Fitting a nanobody to a nucleotide pyrophosphohydrolase

How does a binder grip a surface that mixes aromatic rings, acidic side chains and glycines? Rings offer nonpolar packing, carboxylates need polar partners, and glycines leave the backbone exposed. This largely helical site, on a nucleotide pyrophosphohydrolase from unclassified Candidatus Saccharibacteria, presents all of them to a 124-residue nanobody. Every structure and binding outcome here is computed, not measured.

Target: MSDVTDLQKRAMLLRERYNEINDRNGYARWNGQDYTSGLVGDVGDLIKIVMAKENKRSGSDIDDKLRHELGDILWSLFVIAETYNINLEQAFYQTMQELEQRLAA

Starting nanobody: QVQLQESGGGLVQAGGSLKLSCTASGLTSSLKVMGWFRQIARKKREFVASIMLSIGNTNYLDSVKGRFIISRDDAKNTLYLQMNSLKPEDTAVYYCAARGRHPGTDAPEVYDYWGQGTQVTVSS

Predicted structure:
Amino acid sequence: MSDVTDLQKRAMLLRERYNEINDRNGYARWNGQDYTSGLVGDVGDLIKIVMAKENKRSGSDIDDKLRHELGDILWSLFVIAETYNINLEQAFYQTMQELEQRLAA
Amino acid sequence: QVQLQESGGGLVQAGGSLKLSCTASGLTSSLKVMGWFRQIARKKREFVASIMLSIGNTNYLDSVKGRFIISRDDAKNTLYLQMNSLKPEDTAVYYCAARGRHPGTDAPEVYDYWGQGTQVTVSS
């Protein structure tokens, strides 16, 4: 996996490209609520993909769909984190530490 | 390849209703969002409405919100636009469109597939 900082930077650059498209077309820029709503949709798609994979249903590209969907979800998480000035790597480590301490108690 | 075919356009008096349909064929399992755009002569295509195919979340142009209803029938791979309380300014060619990825926009340049369009004319 690439450096988490590089991933967050790429997510921000892509968001800026979409902001430019929205500006040119006279649309409002997507805010944190918009990206969160998109994430909910991506999670719904993930559920369907996982169900198809677990049932071994035919789908010539089910593994490709799973890879793309996980990428979209990760991108959305980085964009949301950047929107609210959250260091996502630090948040993940802090959450893991809290959960591990709870289990050790 | 995804192919989209619209139907249901026509001439209607102000205050009337129309229901547009769009049938999708081909590799439709790759689609995440379908939507409707419209084009008034010599202007850019304008977003009208979209629906996320997985969970049914919808988005609408402010000027049509409350009058237009987007919906779909997954079994028939068909997208609908119920247009109520039509106004002369709704007169346009209406296009069905679809895309497979989650972008941060509903601008027309991120939609991968387009129908040929159906004319809606609202007379005063």

Numbering runs sequentially along each chain, without an antibody scheme. At the start, the binder's Lys32 forms salt bridges with target acids, CDR2 lies near target Gly41, and CDR3 runs along target Tyr18, Ile21 and Asn22. Each variant makes its swaps in the current lead and is compared with it.

Problem. Does Gly104→Glu, in the binder's CDR3, weaken predicted binding?

Solution. Yes, it does, and the starting design stays. Gly104 hydrogen-bonds through its backbone to target Asn22. The glutamate variant has no reliable pose, so we can only suspect that the position tolerates a side chain poorly.

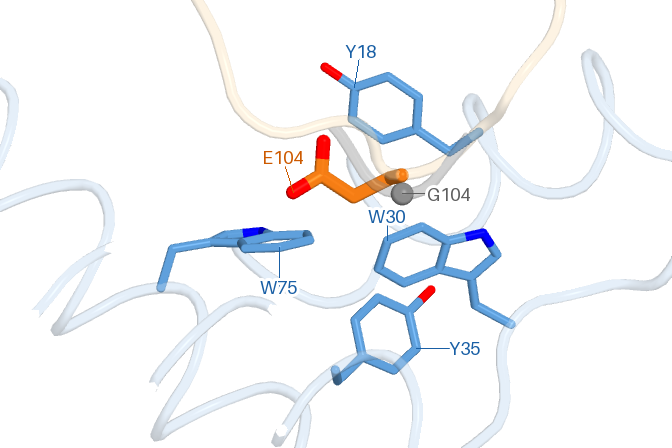
Gly104→Glu near target Tyr18, Trp30, Tyr35 and Trp75, with old side chains in gray, new ones in orange and the target in blue. Throughout, dashed lines are the polar contacts of just the one model drawn; only those that persist from model to model count as bonds in the text.

Problem. Suppose we are ordering Pro103→Ile, in CDR3. Should we expect better or worse binding?

Solution. Better; predicted binding improves, and this becomes the current lead. Both residues pack against target Tyr18, but isoleucine may fit the ring better or free the loop. Elsewhere, binder Met52 gains contact with target Trp30 and binder His102 bonds to the target's Gly38 backbone, while Lys32 loses its salt bridge to target Asp72.

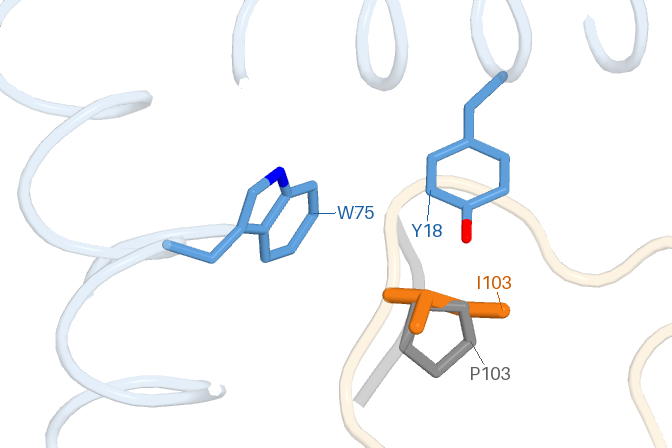
Pro103→Ile with target Tyr18 and Trp75.

Problem. Is Asn57→Tyr, in CDR2, predicted to be favourable or unfavourable?

Solution. Favourable, and we keep it. Asparagine hydrogen-bonds to target Ser37. Tyrosine lies against target Gln33, Asp34 and Ser37 and hydrogen-bonds to Asp34, probably helping because it covers more surface while still offering a polar group.

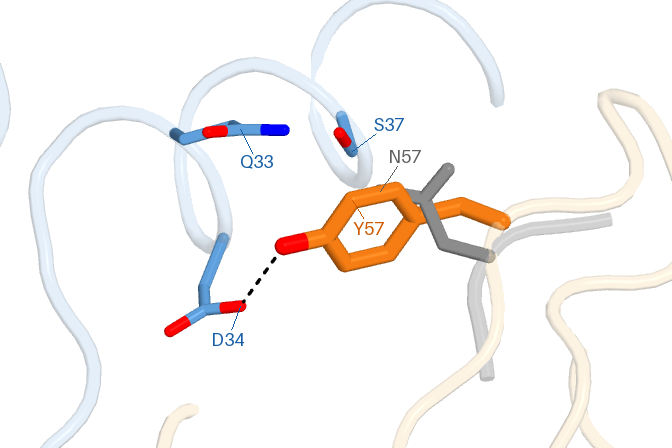
Asn57→Tyr with target Gln33, Asp34 and Ser37.

Problem. Does Asp106→Val, in CDR3, weaken modelled binding?

Solution. Yes, so aspartate stays. It only grazes target Asn22, Tyr27 and Trp30, whereas valine settles against Tyr27. The added packing does not explain the loss; perhaps this spot prefers a polar side chain.

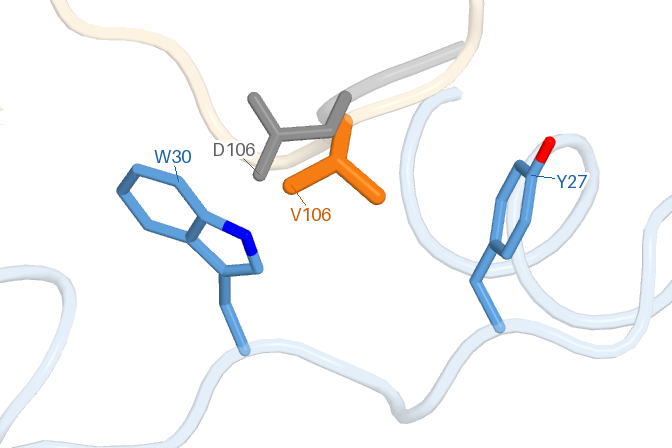
Asp106→Val with target Tyr27 and Trp30.

Problem. Would His102→Asn, in CDR3, be expected to bind better or worse?

Solution. Worse; predicted binding drops, and we keep histidine. Asparagine preserves the hydrogen bonds to target Asp42 and the Gly38 backbone, but loses contact with target Gly41. The ring probably matters for covering this glycine-rich stretch of helix.

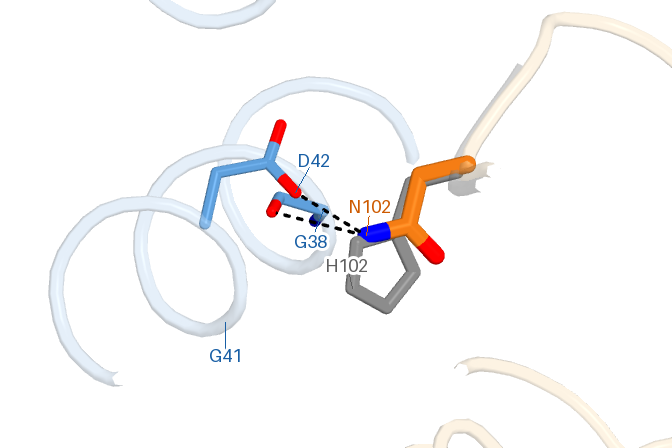
His102→Asn with target Gly38, Gly41 and Asp42.

Problem. How should we class Thr105→Val, in CDR3: favourable or unfavourable?

Solution. Unfavourable in the prediction, so threonine remains. It packs on target Tyr18 and hydrogen-bonds to target Asn22. The similarly sized valine touches Tyr18, Ile21 and Asn22 but lacks the hydroxyl. That hydroxyl seems to count, since new hydrogen bonds from neighbouring binder Asp106 do not compensate.

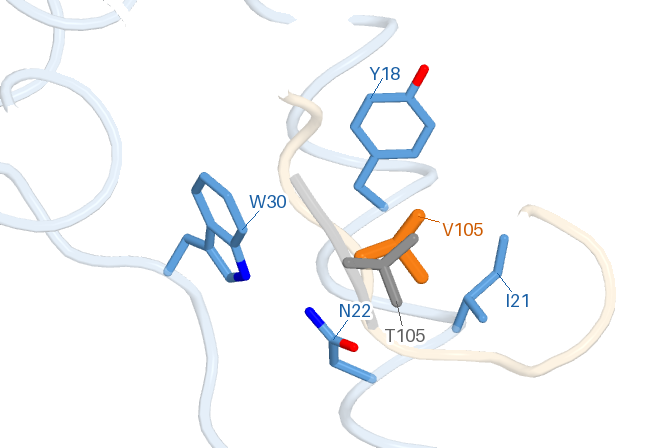
Thr105→Val with target Tyr18, Ile21, Asn22 and Trp30.

Problem. Does Ile55→Val/Val110→Phe, spanning CDR2 and CDR3, weaken predicted binding?

Solution. No, it strengthens it, and both swaps enter the current lead. Position 55 trades contact with target Ser37 for target Val40. Phe110 reaches target Ile21, where valine had no lasting contact. Both pair nonpolar groups, but we cannot divide the credit.

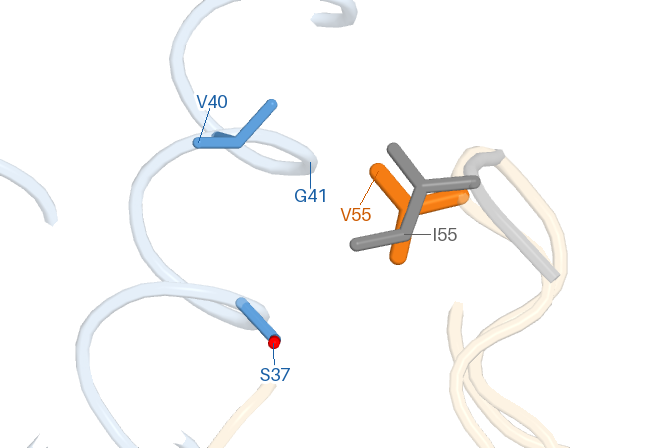
Ile55→Val with target Ser37, Val40 and Gly41.

Problem. If we order Val55→Arg, should we expect better or worse binding?

Solution. Far worse by prediction, so valine stays. Arginine hardly reaches target Val40, which valine packs against. The pose shifts, separating binder Phe47 from target Tyr27 and Met52 from target Trp30. A long, charged side chain apparently suits this nonpolar contact poorly.

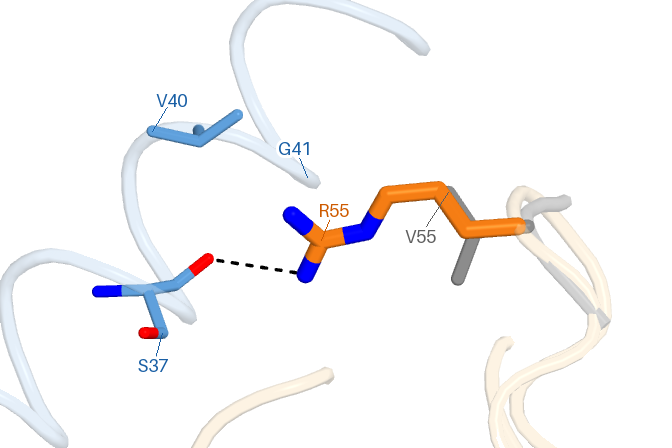
Val55→Arg with target Ser37, Val40 and Gly41, the old binder laid onto the new pose.

Problem. Is Gly104→Ile favourable or unfavourable for modelled binding?

Solution. Strongly unfavourable, and glycine stays. Its backbone bond to target Asn22 disappears, and isoleucine finds no stable partner. His102 also loses its bond to target Gly38, suggesting that the branched side chain disturbs the surrounding loop.

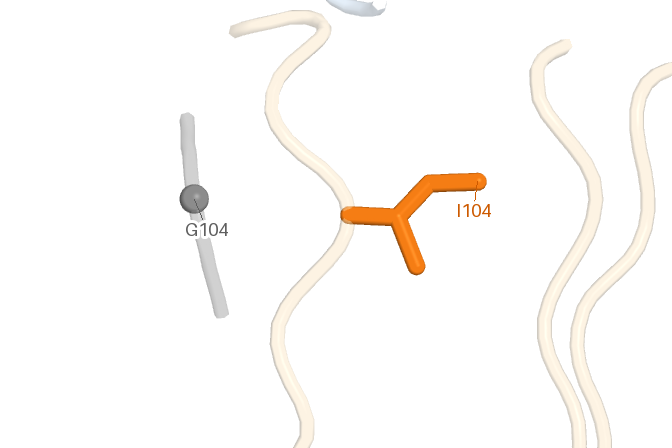
Gly104→Ile, with the old binder laid onto the new pose and no target residue near enough to draw.

Problem. Does Val55→Ile/Ile103→Tyr weaken predicted binding?

Solution. Yes, and neither swap is kept. Ile55 retains target Val40 and adds Ser37, while Tyr103 packs on target Tyr18 as isoleucine does. These contacts do not explain the drop, and either swap could be responsible.

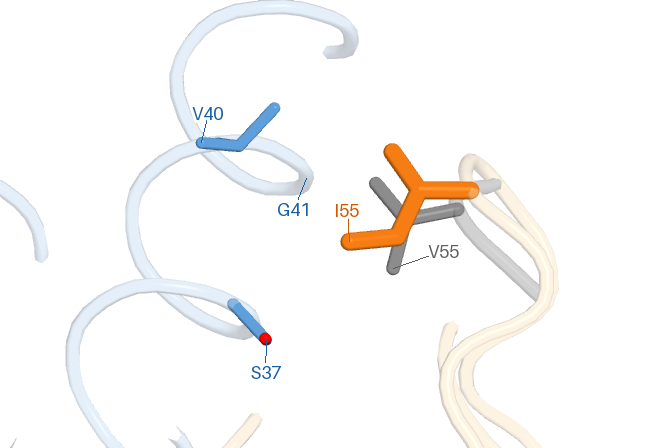
Val55→Ile with target Ser37, Val40 and Gly41.

Problem. Would an order for Thr105→Tyr bring better or worse binding?

Solution. Far worse; predicted binding falls sharply, and threonine stays. Tyrosine keeps neither the packing on target Tyr18 nor the bond to Asn22. The binder shifts, losing Phe47's hold on target Tyr27 and Met52's on Trp30. A hydroxyl evidently helps here only on a compact side chain.

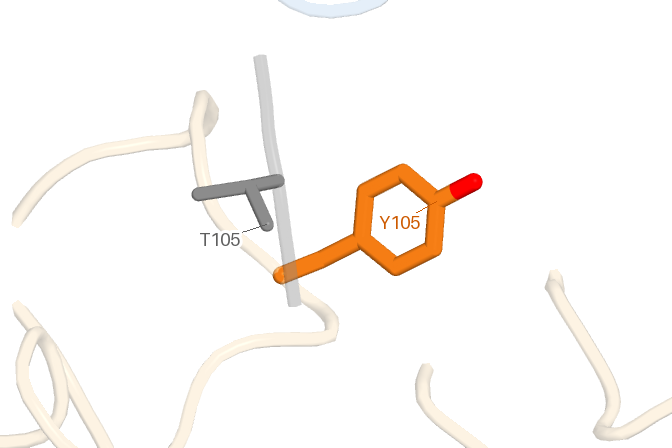
Thr105→Tyr, with the old binder laid onto the new pose and no target residue near enough to draw.

Problem. Is Met52→Gln, in CDR2, predicted to be favourable or unfavourable?

Solution. Strongly unfavourable, so we keep methionine, which nestles against target Trp30, Ser37 and Gly38. With glutamine, no trustworthy pose emerges. The side chains are similar in length, so the likely cost is placing a polar amide where nonpolar packing is needed.

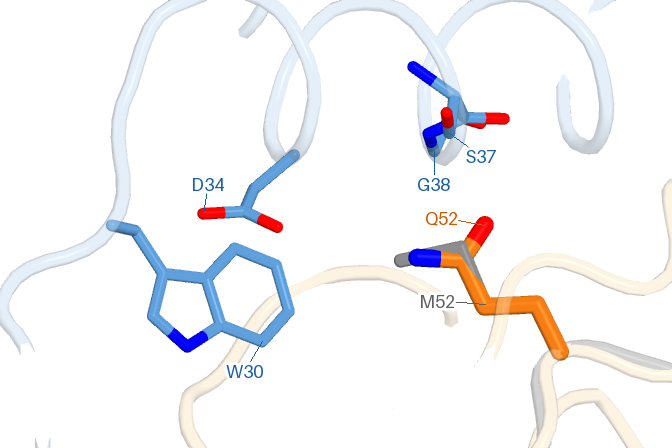
Met52→Gln with target Trp30, Asp34, Ser37 and Gly38, the variant laid onto the earlier pose.

Problem. Does Gly104→Lys weaken computed binding?

Solution. Yes, greatly, and glycine remains. Lysine keeps the backbone bond to target Asn22, packs among target Tyr18, Trp30, Tyr35 and Trp75, and forms salt bridges with target Asp42 and Asp72. But binder Arg101 loses its salt bridge to Asp72, and His102 its bond to Gly38. Filling this pocket seems to cost the neighbours more than it earns.

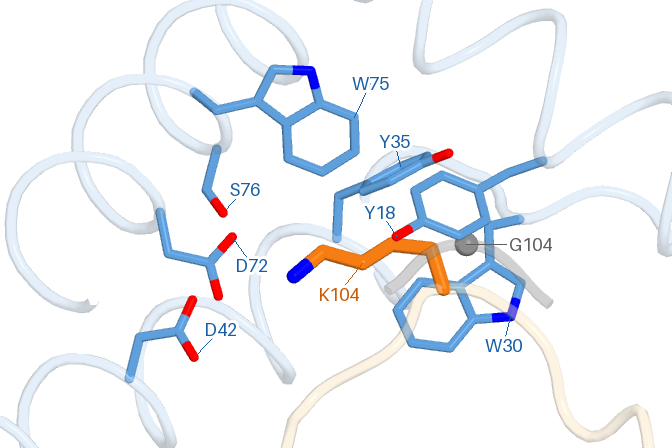
Gly104→Lys with target Tyr18, Trp30, Tyr35, Asp42, Asp72 and Trp75.

Problem. We are weighing Asn59→Arg, in CDR2. Should it bind better or worse?

Solution. Better; predicted binding improves, and this is now the current lead. Asparagine only brushes target Trp30 and Asp34. Arginine packs against both, forms a salt bridge with Asp34 and hydrogen-bonds to the target's Ala28 backbone. Its reach and charge plausibly suit an acid beside a ring. Binder Asp106 also gains hydrogen bonds to target Asn22 and Trp30, and packing on Tyr27.

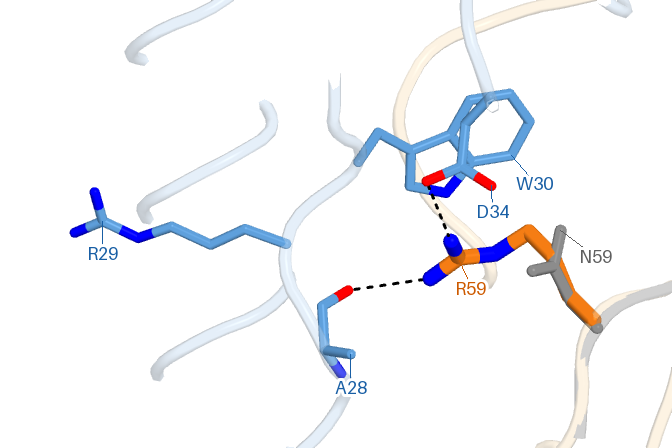
Asn59→Arg with target Ala28, Arg29, Trp30 and Asp34.

Problem. Is Ser54→Thr, in CDR2, favourable or unfavourable?

Solution. Neither; it looks neutral in the prediction, and serine stays. Serine skims target Gly41 and Asp45, while threonine packs on Gly41 and hydrogen-bonds to Asp45. That bond may be worth little more than the bonds to water it replaces.

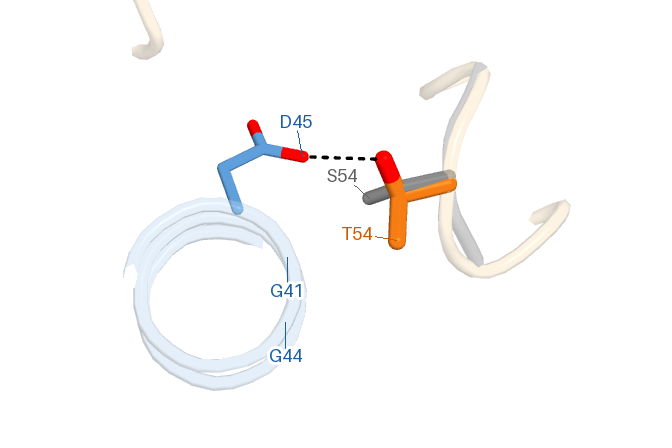
Ser54→Thr with target Gly41, Gly44 and Asp45.

Problem. Does Asp106→Asn weaken predicted binding?

Solution. No, binding looks unaffected, and we retain aspartate. Its contacts with target Asn22, Tyr27 and Trp30 fade to light touches with asparagine, so they seem to contribute little. Recalling valine, we can infer that polarity matters more here than charge.

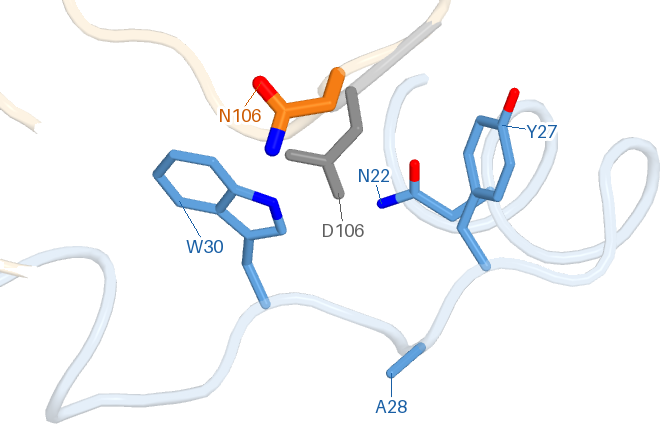
Asp106→Asn with target Asn22, Tyr27, Ala28 and Trp30.

Problem. Should we expect Arg101→Tyr/Gly104→Trp to bind better or worse?

Solution. Far worse in the model, and both swaps are dropped. Tyr101 offers nothing in place of arginine's salt bridge to target Asp72. Trp104 packs among target Tyr18, Trp30, Tyr35 and Trp75 but loses the backbone bond to Asn22, while His102 leaves target Gly38. This echoes the other swaps at 104, though we cannot apportion the blame.

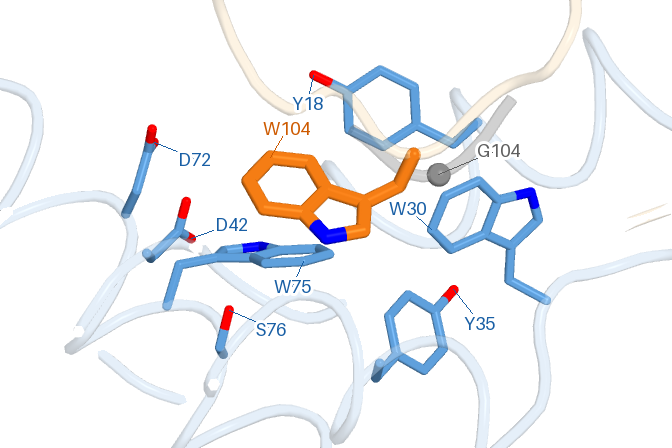
Gly104→Trp with target Tyr18, Trp30, Tyr35, Asp42, Asp72 and Trp75.

Problem. Is Met52→Ile favourable or unfavourable for predicted binding?

Solution. Unfavourable, so methionine stays. Isoleucine still touches target Ser37 but loses Trp30 and Gly38, and His102 loses its Gly38 bond and its packing on Gly41. Being nonpolar is apparently insufficient; methionine's flexible, unbranched reach seems to matter too.

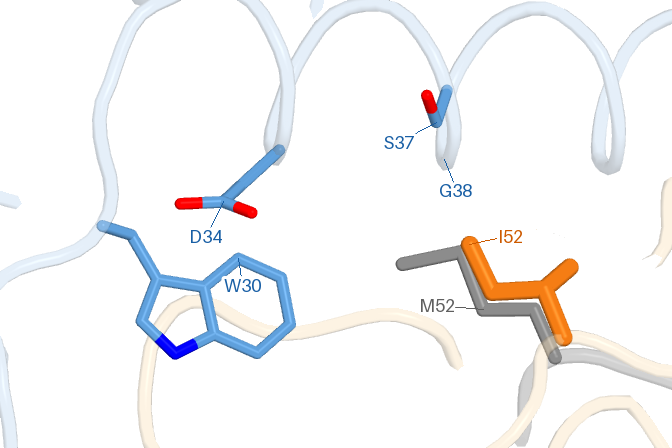
Met52→Ile with target Trp30, Asp34, Ser37 and Gly38.

The best design overall carries Ile55→Val/Asn57→Tyr/Asn59→Arg/Pro103→Ile/Val110→Phe. It is predicted to bind far better than the start, with a confidently modelled interface.

Final nanobody: QVQLQESGGGLVQAGGSLKLSCTASGLTSSLKVMGWFRQIARKKREFVASIMLSVGYTRYLDSVKGRFIISRDDAKNTLYLQMNSLKPEDTAVYYCAARGRHIGTDAPEFYDYWGQGTQVTVSS

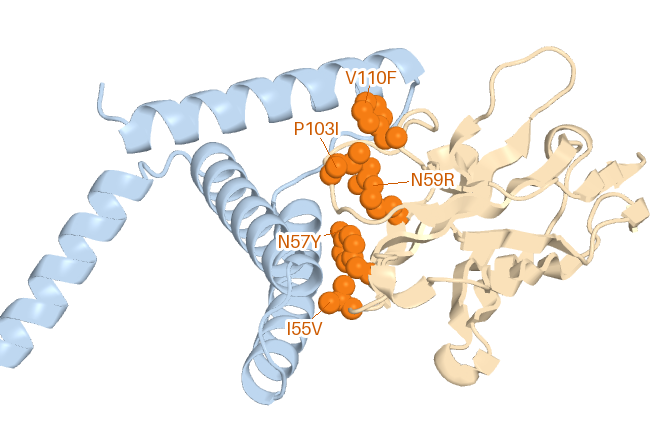
The final complex, with the target pale blue, the binder pale orange and side chains that differ from the start as orange spheres.

So what does this target want? In CDR2, the predictions favour flexible, nonpolar Met52 against target Trp30, with Tyr57 and Arg59 combining packing and polar bonds around target Asp34. In CDR3, they favour the His102 ring over target Gly38 and Gly41, Ile103 against target Tyr18, glycine at 104, the compact hydroxyl of Thr105 beside target Asn22, and a polar residue at 106. Nonpolar Val55 and Phe110, meeting target Val40 and Ile21, are favoured as a pair. The binder's Lys32 and Arg101 face target acids, and its Phe47 and Leu61 rest on target Tyr27, though none is tested alone.

The predictions disfavour arginine at 55, polar or branched replacements at 52, bulk at 105 and every side chain tried at 104. Above all, they caution against adding contacts at one position at the expense of those its neighbours already make.